Tuning a minibinder against a Eubacterium phosphoesterase

The target is a phosphoesterase from Eubacterium, or possibly one domain of it, with this sequence: MKKVIIISDSHGNLDNVRKIVEKEKNYDMVIHLGDLIGQDDLLKEICKCEIKCVRGNCDLMSENPLFDVVEVEKNKIFITHGHCFGVNFGVEKLCYAAEEEGCKIAMYGHTHYPANSVYGGIIVVNPGSVSQPRQLNHKPTYGILTVDDSGKLDVRIQYV

The starting design is an 86-residue minibinder with five helices: SKRERFRKLILKMANADDDEQFENYMDDFIDEVAKINPKLAKAMKKQAEKNNKQALRSNFKDDMRGIGDDELDDQVDQLIEALESQ

Backbone model:
């Protein structure tokens, strides 16, 4: 089984990431979907695994890409912060970009609202903000992607 | 205001004519961050020093392409919120 932790919009505060790694214990990769605000080295120190990062609108000094394609057990995952695809106004542009890259899964951040849905045959996931949630209950969130031994994929949103 | 100062510097970086001008505006931006959050300013400065300034300038131009005034203002407000949250 492969296990990927998906976090976003930490905005200069990685305290909850420490809680997540302690809680989840065994994981193969961490994806950070942006607005890390220069804490890339601290994130690596906390997670101690392979990390994939994209840059958000607040990551002004970063060379991280605007989007990337991550492969987990032959599943191609489009990752982006999403600000460059207008995700505040809908996921259509995001899903089009993911489809162009041959991805059936798209992950984005930026909105600080967790989401787990399907659009046009694309699984579309936002882990919410790990530090600054904007949904009504204001509880910080993150995502978990698992791919079991048979290749079955699952994506879910967790509270910190 | 902080909002106007950050907005102005972001636009100056995006519109810089060369890498030297970009770096000067970037230094000014980090100095403004340091007035609010020295810890994050230090992290930003370390990242800027590690990274290629031509690549950073190209990223800035790409990031600002097609962004309207309202979206830019929201991004500046989000930045300030992050800086002041600690």
């Amino acid at each position: 089984m492969k296990k990927v932790i998906i976090i976003s919009d930490s905005h200069g505060n990685l305290d909850n990431v420490r809680k997540i790694v302690e809680k989840e214990k065994n994981y193969d990769m961490v994806i950070h979907l942006g607005d890390l605000i220069g804490q890339d080295d601290l994130l690596k120190e906390i997670c101690k695994c392979e990390i994939k990062c994209v840059r958000g609108n607040c990551d002004l000094m970063s060379e991280n890409p605007l989007f990337d394609v991550v492969e987990v057990e032959k599943n191609k995952i489009f990752i982006t912060h999403g600000h460059c695809f207008g995700v505040n106004f809908g996921v259509e542009k995001l899903c089009y970009a993911a489809e162009e890259e041959g991805c059936k899964i798209a992950m984005y951040g930026h909105t600080h609202y967790p989401a787990n849905s399907v659009y046009g045959g694309i699984i579309v996931v936002n882990p919410g903000s790990v530090s600054q949630p904007r949904q009504l209950n204001h509880k910080p969130t993150y995502g978990i992607l698992t791919v079991d031994d048979s290749g079955k994929l699952d994506v879910r949103i967790q509270y910190v | 205001s902080k909002r106007e100062r950050f907005r102005k510097l972001i636009l100056k970086m995006a519109n810089a004519d060369d890498d030297e001008q970009f770096e000067n505006y970037m230094d000014d931006f980090i100095d403004e961050v340091a007035k609010i959050n020295p810890k994050l300013a230090k992290a930003m400065k370390k990242q800027a020093e590690k990274n290629n300034k031509q690549a950073l300038r190209s990223n800035f131009k790409d990031d600002m392409r097609g962004i309207g005034d309202d979206e830019l203002d929201d991004q500046v407000d989000q930045l300030i919120e992050a800086l002041e949250s600690q």

The design rests mostly against target loops. Binder residues I10, M26, F29, I30, A48, L56 and F60 gather around the target's L60 and M61. Binder helix 3 runs past target residues I37 to D41, helix 4 meets target R55 and E63, and helix 5 reaches target H11, N57 and R134. Every structure and every effect on binding described here comes from a computer prediction, not a measurement. Changes are always in the binder, and each mutant is built from and compared with the current lead, initially the starting design.

The first mutant combines F29H and K46E. Binder F29 lies against target L60 and M61, while K46 forms a salt bridge with target D41. The pair is predicted to diminish binding sharply. H29 keeps only the contact with target L60, and E46 makes no lasting contact. A polar ring may suit these greasy side chains poorly, and an acid cannot pair with an aspartate, but either change could be responsible.

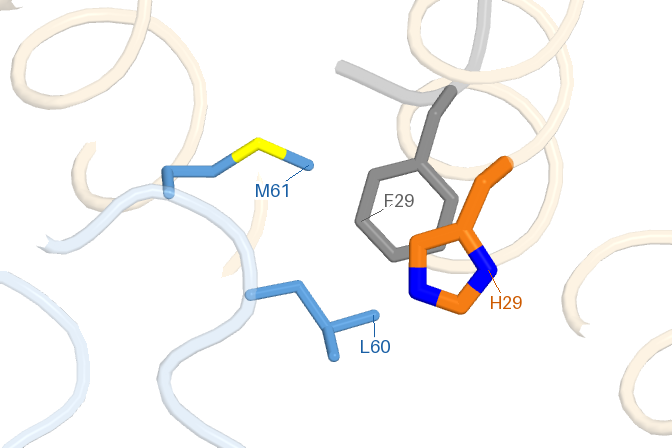
F29H beside target L60 and M61, with the old side chain in gray, the new one in orange and target residues in blue. Dashes in these pictures mark polar contacts in a single prediction; some don't hold up in repeat predictions, and the text doesn't count them.

Next come Q75W and L79V in helix 5, where Q75 rests on target N57 and L79 grazes target C58. Predicted binding falls steeply. W75 lies against target L60 instead, V79 only brushes target N57, and binder I10 and L40 both lose contacts. The bulky tryptophan may unsettle the fit around target L60, though the smaller valine could contribute.

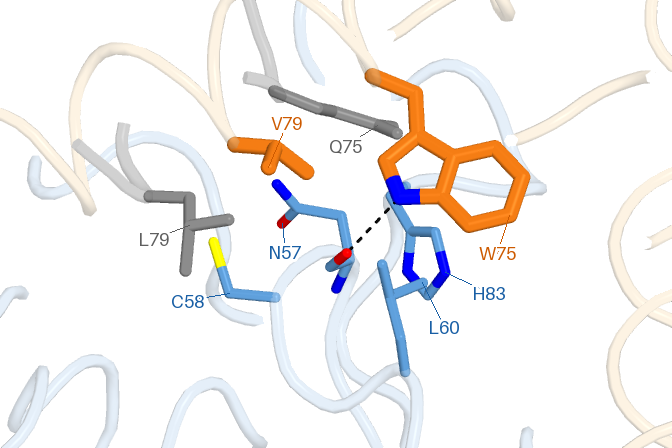
Q75W and L79V with target N57, C58, L60 and H83.

I30Q alters a residue that touches target M61, and its partner Q86D alters the binder's last residue, which skims target G12 and N13. Together they are predicted to diminish binding greatly. Q30 still meets target M61, while D86 has no consistent partner. A polar amide is plausibly a poorer neighbor for methionine than isoleucine is, so a contact can survive and be worth less.

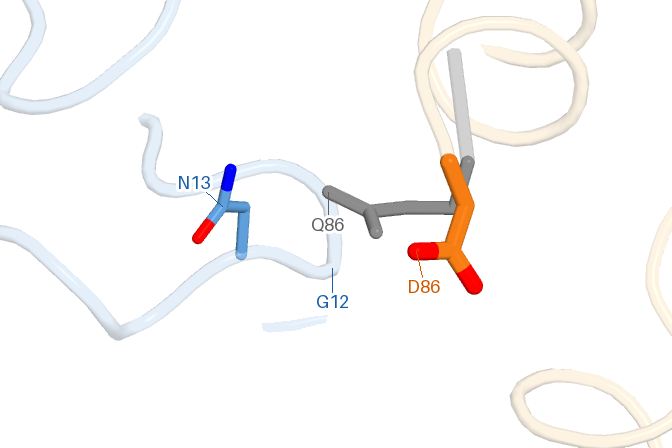
Q86D with target G12 and N13.

In the mutant with L56Q and D63I, the original leucine sits against target M61 and S62, and the aspartate forms a salt bridge with target R55. A large drop in binding is predicted. Q56 loses hold of the target, and I63 touches target R55 without balancing its charge. The likely cost is the simultaneous loss of a hydrophobic contact and a charge pair.

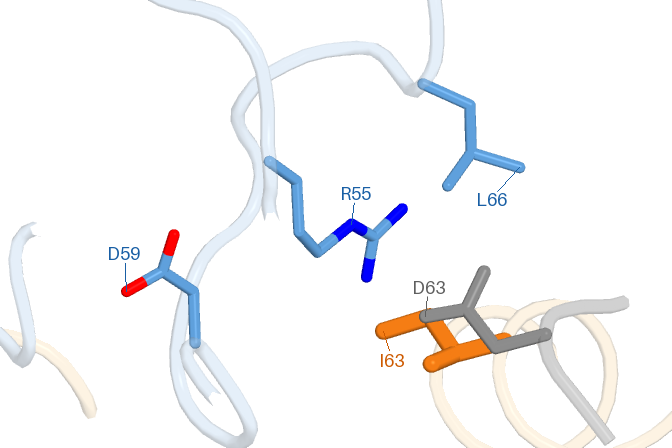
D63I with target R55, D59 and L66.

N51K and Q78I are tested together. Binder N51 hydrogen-bonds to the backbone of target M61 and touches target E63. Binder Q78 hovers at the edge of a largely polar cluster, target H11, D35, N57, C58, H110, H112 and R134. This mutant is predicted to diminish binding severely. The binder cannot be placed reliably, so there are no new contacts to interpret, and the cause remains open.

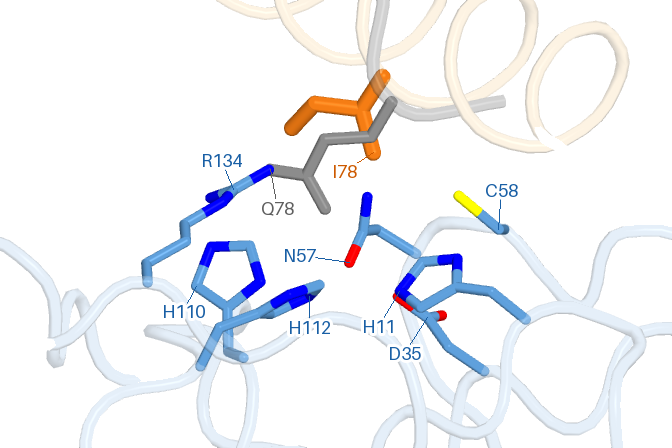
Q78I with target H11, D35, N57, C58, H110, H112 and R134.

A43Q and F60Y enlarge two side chains, an alanine against target G38 and a phenylalanine against target L60. The combination is predicted to diminish binding. Q43 only grazes target I37, G38 and Q39. Y60 still meets target L60, but binder I10 no longer does. Binder E71 and D74 gain polar contacts as E81 loses its salt bridge to target R134, suggesting that the added bulk shifts the binder.

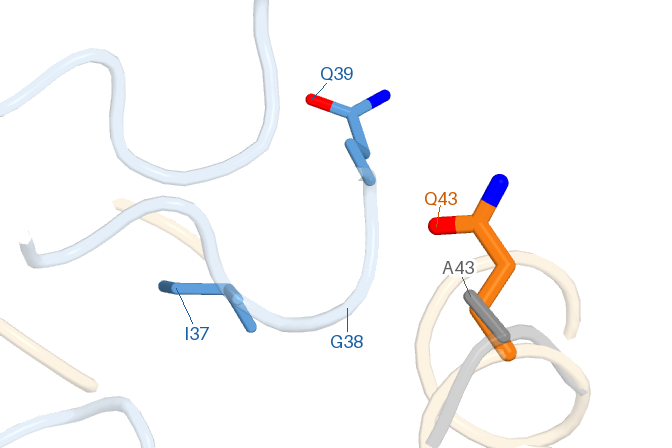
A43Q with target I37, G38 and Q39.

Another mutant pairs N51Y with D63M, replacing the residues that bond to the backbone of target M61 and the side chain of target R55. The prediction is for much weaker binding, and no dependable binding arrangement emerges. Both positions have now featured in two large losses, which hints that their short polar side chains help locate the binder, although neither has been changed alone.

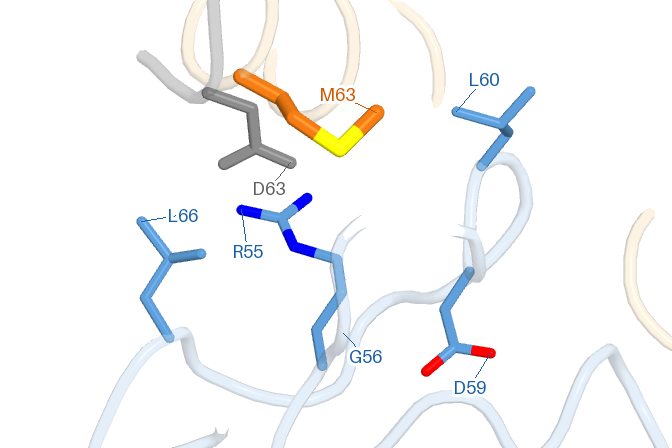
D63M with target R55, G56, D59, L60 and L66.

N59H comes with Q86N. Binder N59 touches target R55 and hydrogen-bonds to the backbone of target S62, while Q86 lightly contacts target G12 and N13. Predicted binding is essentially unchanged, so the current lead stays. H59 hydrogen-bonds to target R55 and touches target E63, and N86 bonds to the backbone of target H11. The new polar contacts may simply offset the one given up.

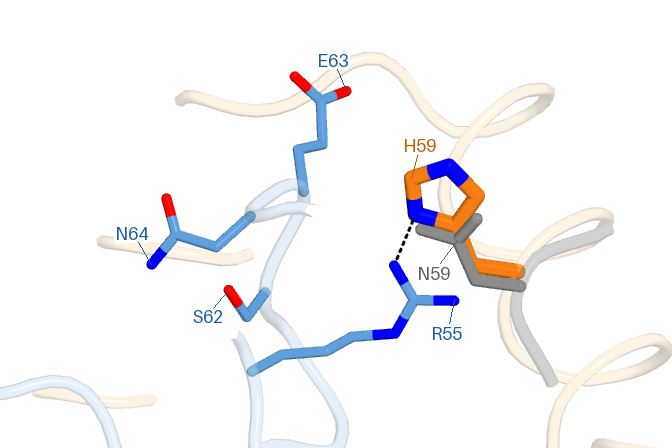
N59H with target R55, S62, E63 and N64.

K46E returns, now with A55S. The lysine pairs with target D41, and the alanine rests against target E63. This mutant is predicted to leave binding about the same, and it is not kept. S55 preserves its contact, while E46 again loses the salt bridge. Unless the serine compensates, that bridge seems dispensable, which points toward F29H as the main problem in the first mutant.

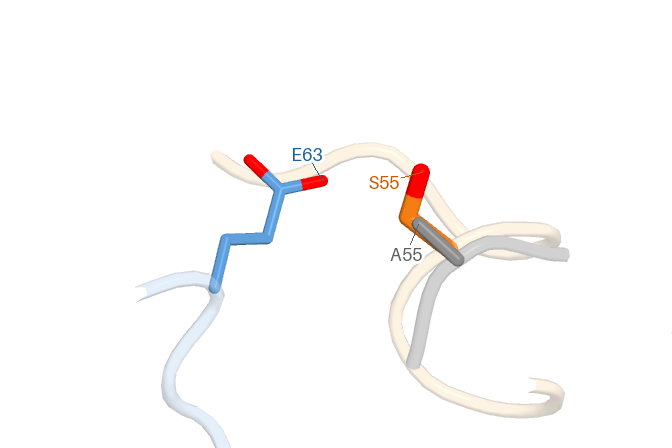
A55S with target E63.

L40N and L56M replace two leucines, one against target G12, I37 and Q39 and the other against target M61 and S62. These changes are predicted to diminish binding substantially. N40 retains just a glancing contact with target I37, and M56 touches only target M61. Binder I10 also lets go of target L60. The leucines probably fill their sites better than a small polar residue and a flexible methionine do.

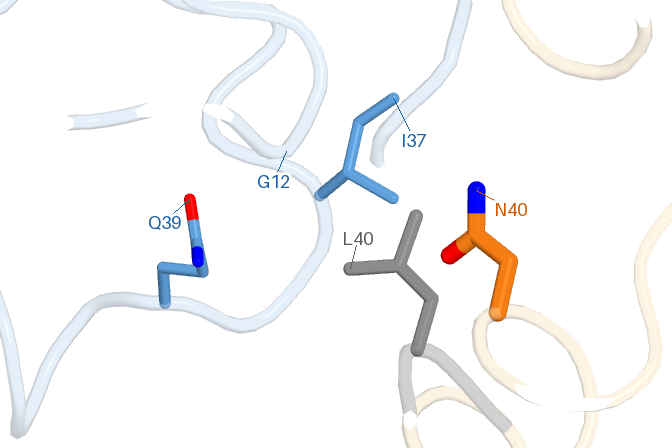
L40N with target G12, I37 and Q39.

The following mutant carries M64H and Q86N. Binder M64 has no regular contact with the target, and Q86 skims target G12 and N13. The pair is predicted to boost binding, and this mutant becomes the current lead. H64 brushes target L60, and N86 again bonds to the backbone of target H11, perhaps securing the binder's tail. Since Q86N brought no net gain alongside N59H, M64H may matter, but its faint contact does not explain how.

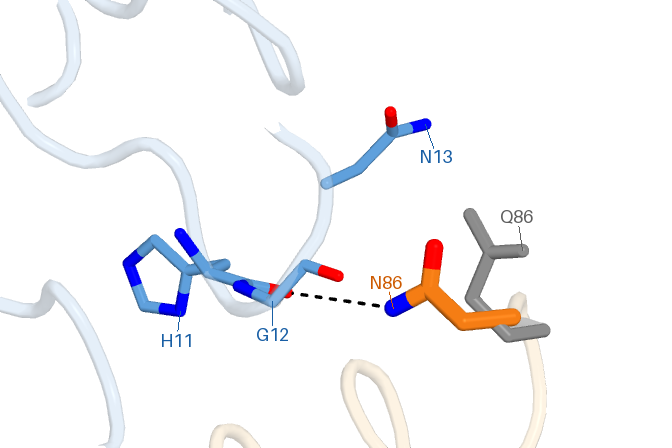
Q86N with target H11, G12 and N13.

On this background, D63P and L79I change the aspartate paired with target R55 and the leucine grazing target C58. The result is predicted to diminish binding. I79 settles against target C58 and L60, but P63 makes no stable contact. Proline removes the charge and tends to disrupt a helix, which could outweigh the closer fit at position 79.

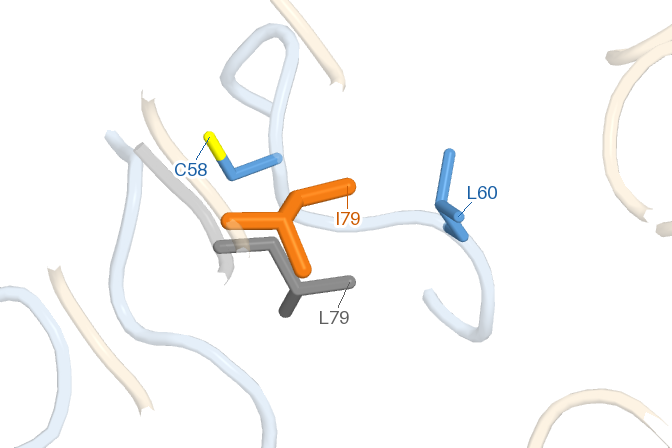
L79I with target C58 and L60.

F29Y and D63A alter the ring against target L60 and M61 and the acid facing target R55. Binding is predicted to suffer heavily. Y29 keeps both contacts, but A63 hardly reaches the arginine, and binder N59 loses its bond to the backbone of target S62. Every mutant lacking D63 has fared worse, consistent with an important salt bridge, though tyrosine's hydroxyl may also sit badly in hydrophobic surroundings.

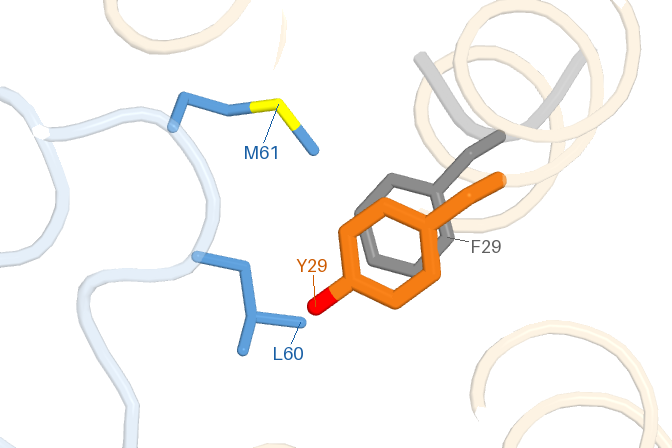
F29Y with target L60 and M61.

F60A is then combined with L79I. Binder F60 lies against target L60, and L79 lightly touches target C58. This pairing is predicted to boost binding, and both changes join the current lead. A60 drops out of the interface, I79 sits against target C58, and binder Q47 and A48 regain contacts with target S62 and M61, respectively. Removing the ring may let the surfaces settle together, or the isoleucine may help now that D63 is intact.

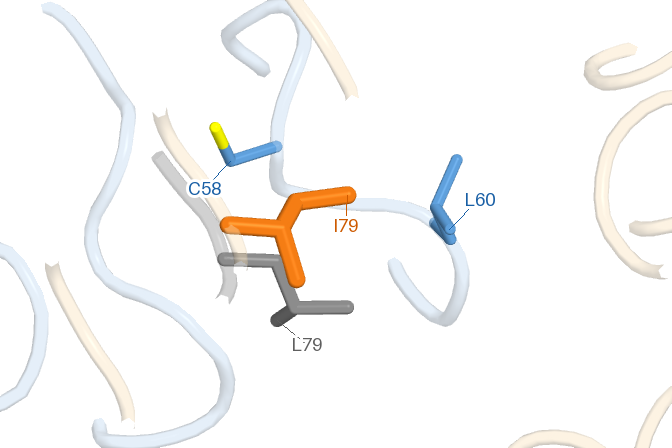
L79I with target C58 and L60.

M26F and S85K replace a methionine touching target M61 and a serine grazing target Q132. They are predicted to diminish binding by a wide margin. K85 finds no regular partner. F26 still meets target M61, but binder F29 and I30 no longer do, and Q47 loses its hydrogen bond to target D40. The rigid ring plausibly crowds its neighbors away from the target's methionine.

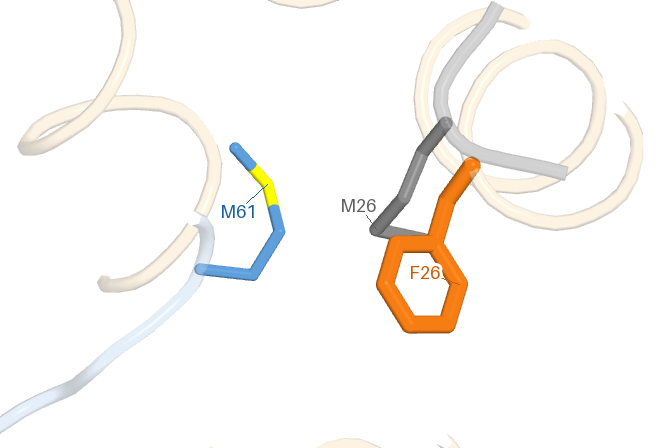
M26F with target M61.

Q75E and Q78S alter two glutamines in helix 5. In the current lead, Q75 hydrogen-bonds to the backbone of target N57, and Q78 sits loosely by the polar cluster around target H11 and R134. A major loss of binding is predicted. The binder has no trustworthy placement, so contacts offer no explanation. Chemically, glutamate lacks glutamine's hydrogen-bond donor, and serine may be too short to reach the cluster.

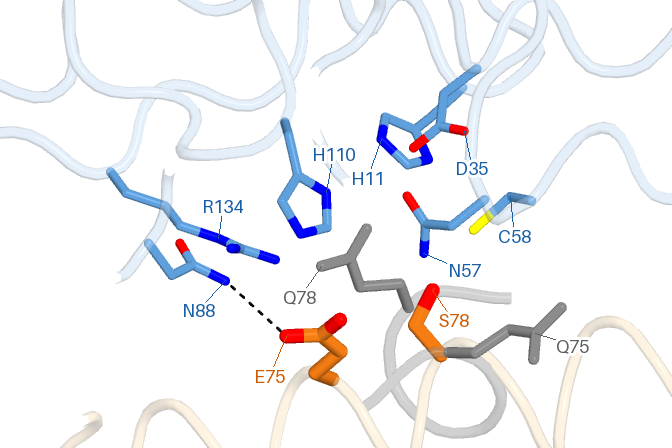
Q78S and Q75E with target H11, D35, N57, C58, N88, H110 and R134.

D62Q is paired with Q78E. Binder D62 makes no sustained target contact, and Q78 only brushes the polar cluster. The mutant is predicted to boost binding and takes over as the current lead. Q62 hydrogen-bonds to target R55 and touches target L66. E78 forms a salt bridge with target R134, hydrogen-bonds to target N57 and rests on target H11. These gains apparently outweigh its closeness to the like-charged target D35, though the credit cannot be divided between the changes.

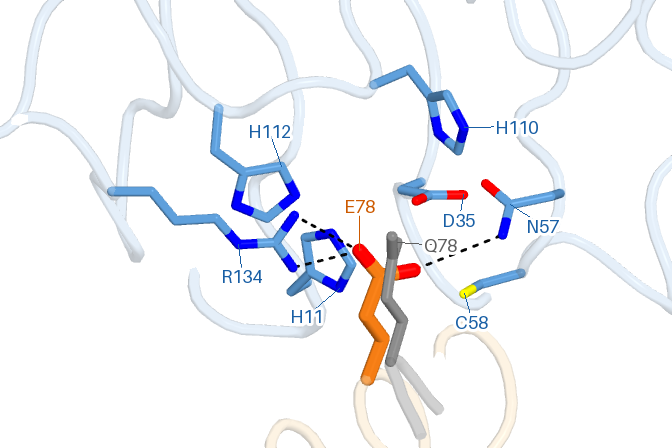
Q78E with target H11, D35, N57, C58, H110, H112 and R134.

M13S and E81Q change a methionine that skims target L60 and M61 and a glutamate now resting on target Q132. This combination is predicted to diminish binding. S13 falls out of contact, and Q81 only grazes target Q132 and R134. Binder Q47 loses target M61, and N59 loses a hydrogen bond to target R55. The methionine may support the hydrophobic patch, and the glutamate's charge may be useful near target R134.

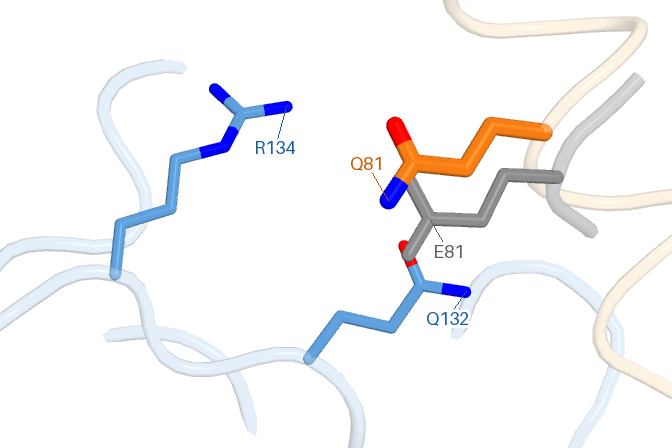
E81Q with target Q132 and R134.

The best design overall therefore carries F60A, D62Q, M64H, Q78E, L79I and Q86N. It has a confidently modelled interface and is predicted to bind far better than the starting design. Its sequence is: SKRERFRKLILKMANADDDEQFENYMDDFIDEVAKINPKLAKAMKKQAEKNNKQALRSNAKQDHRGIGDDELDDQVDEIIEALESN

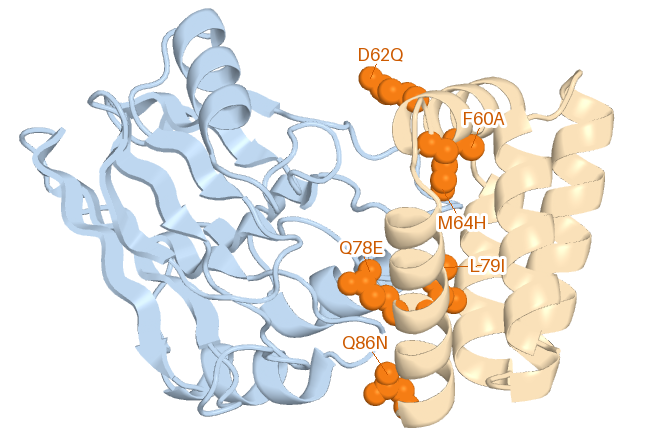
The final complex, with the target in pale blue, the binder in pale orange and side chains that differ from the start as orange spheres.

The predictions favor a close hydrophobic fit around target L60 and M61, supplied by binder I10, M26, F29, I30 and L56, with L40 against target G12 and Q39 and I79 against target C58. Mutants that make this lining more polar or bulkier fare poorly, while binder position 60 can shrink to alanine. Because the changes come in pairs, each single-position preference remains an inference.

Around that patch, the predictions favor polar side chains matched to their partners. Binder D63, supported by N59 and Q62, engages target R55, and E78 engages target R134 and N57. Amides at binder positions 51, 75 and 86 bond to the target's backbone at M61, N57 and H11. Binder positions 46, 55 and 59 appear more forgiving. The things to avoid are losing the acid at position 63, putting a hydrophobic or very short residue at 78, replacing the amides at 51 and 75, and crowding the target's L60 and M61.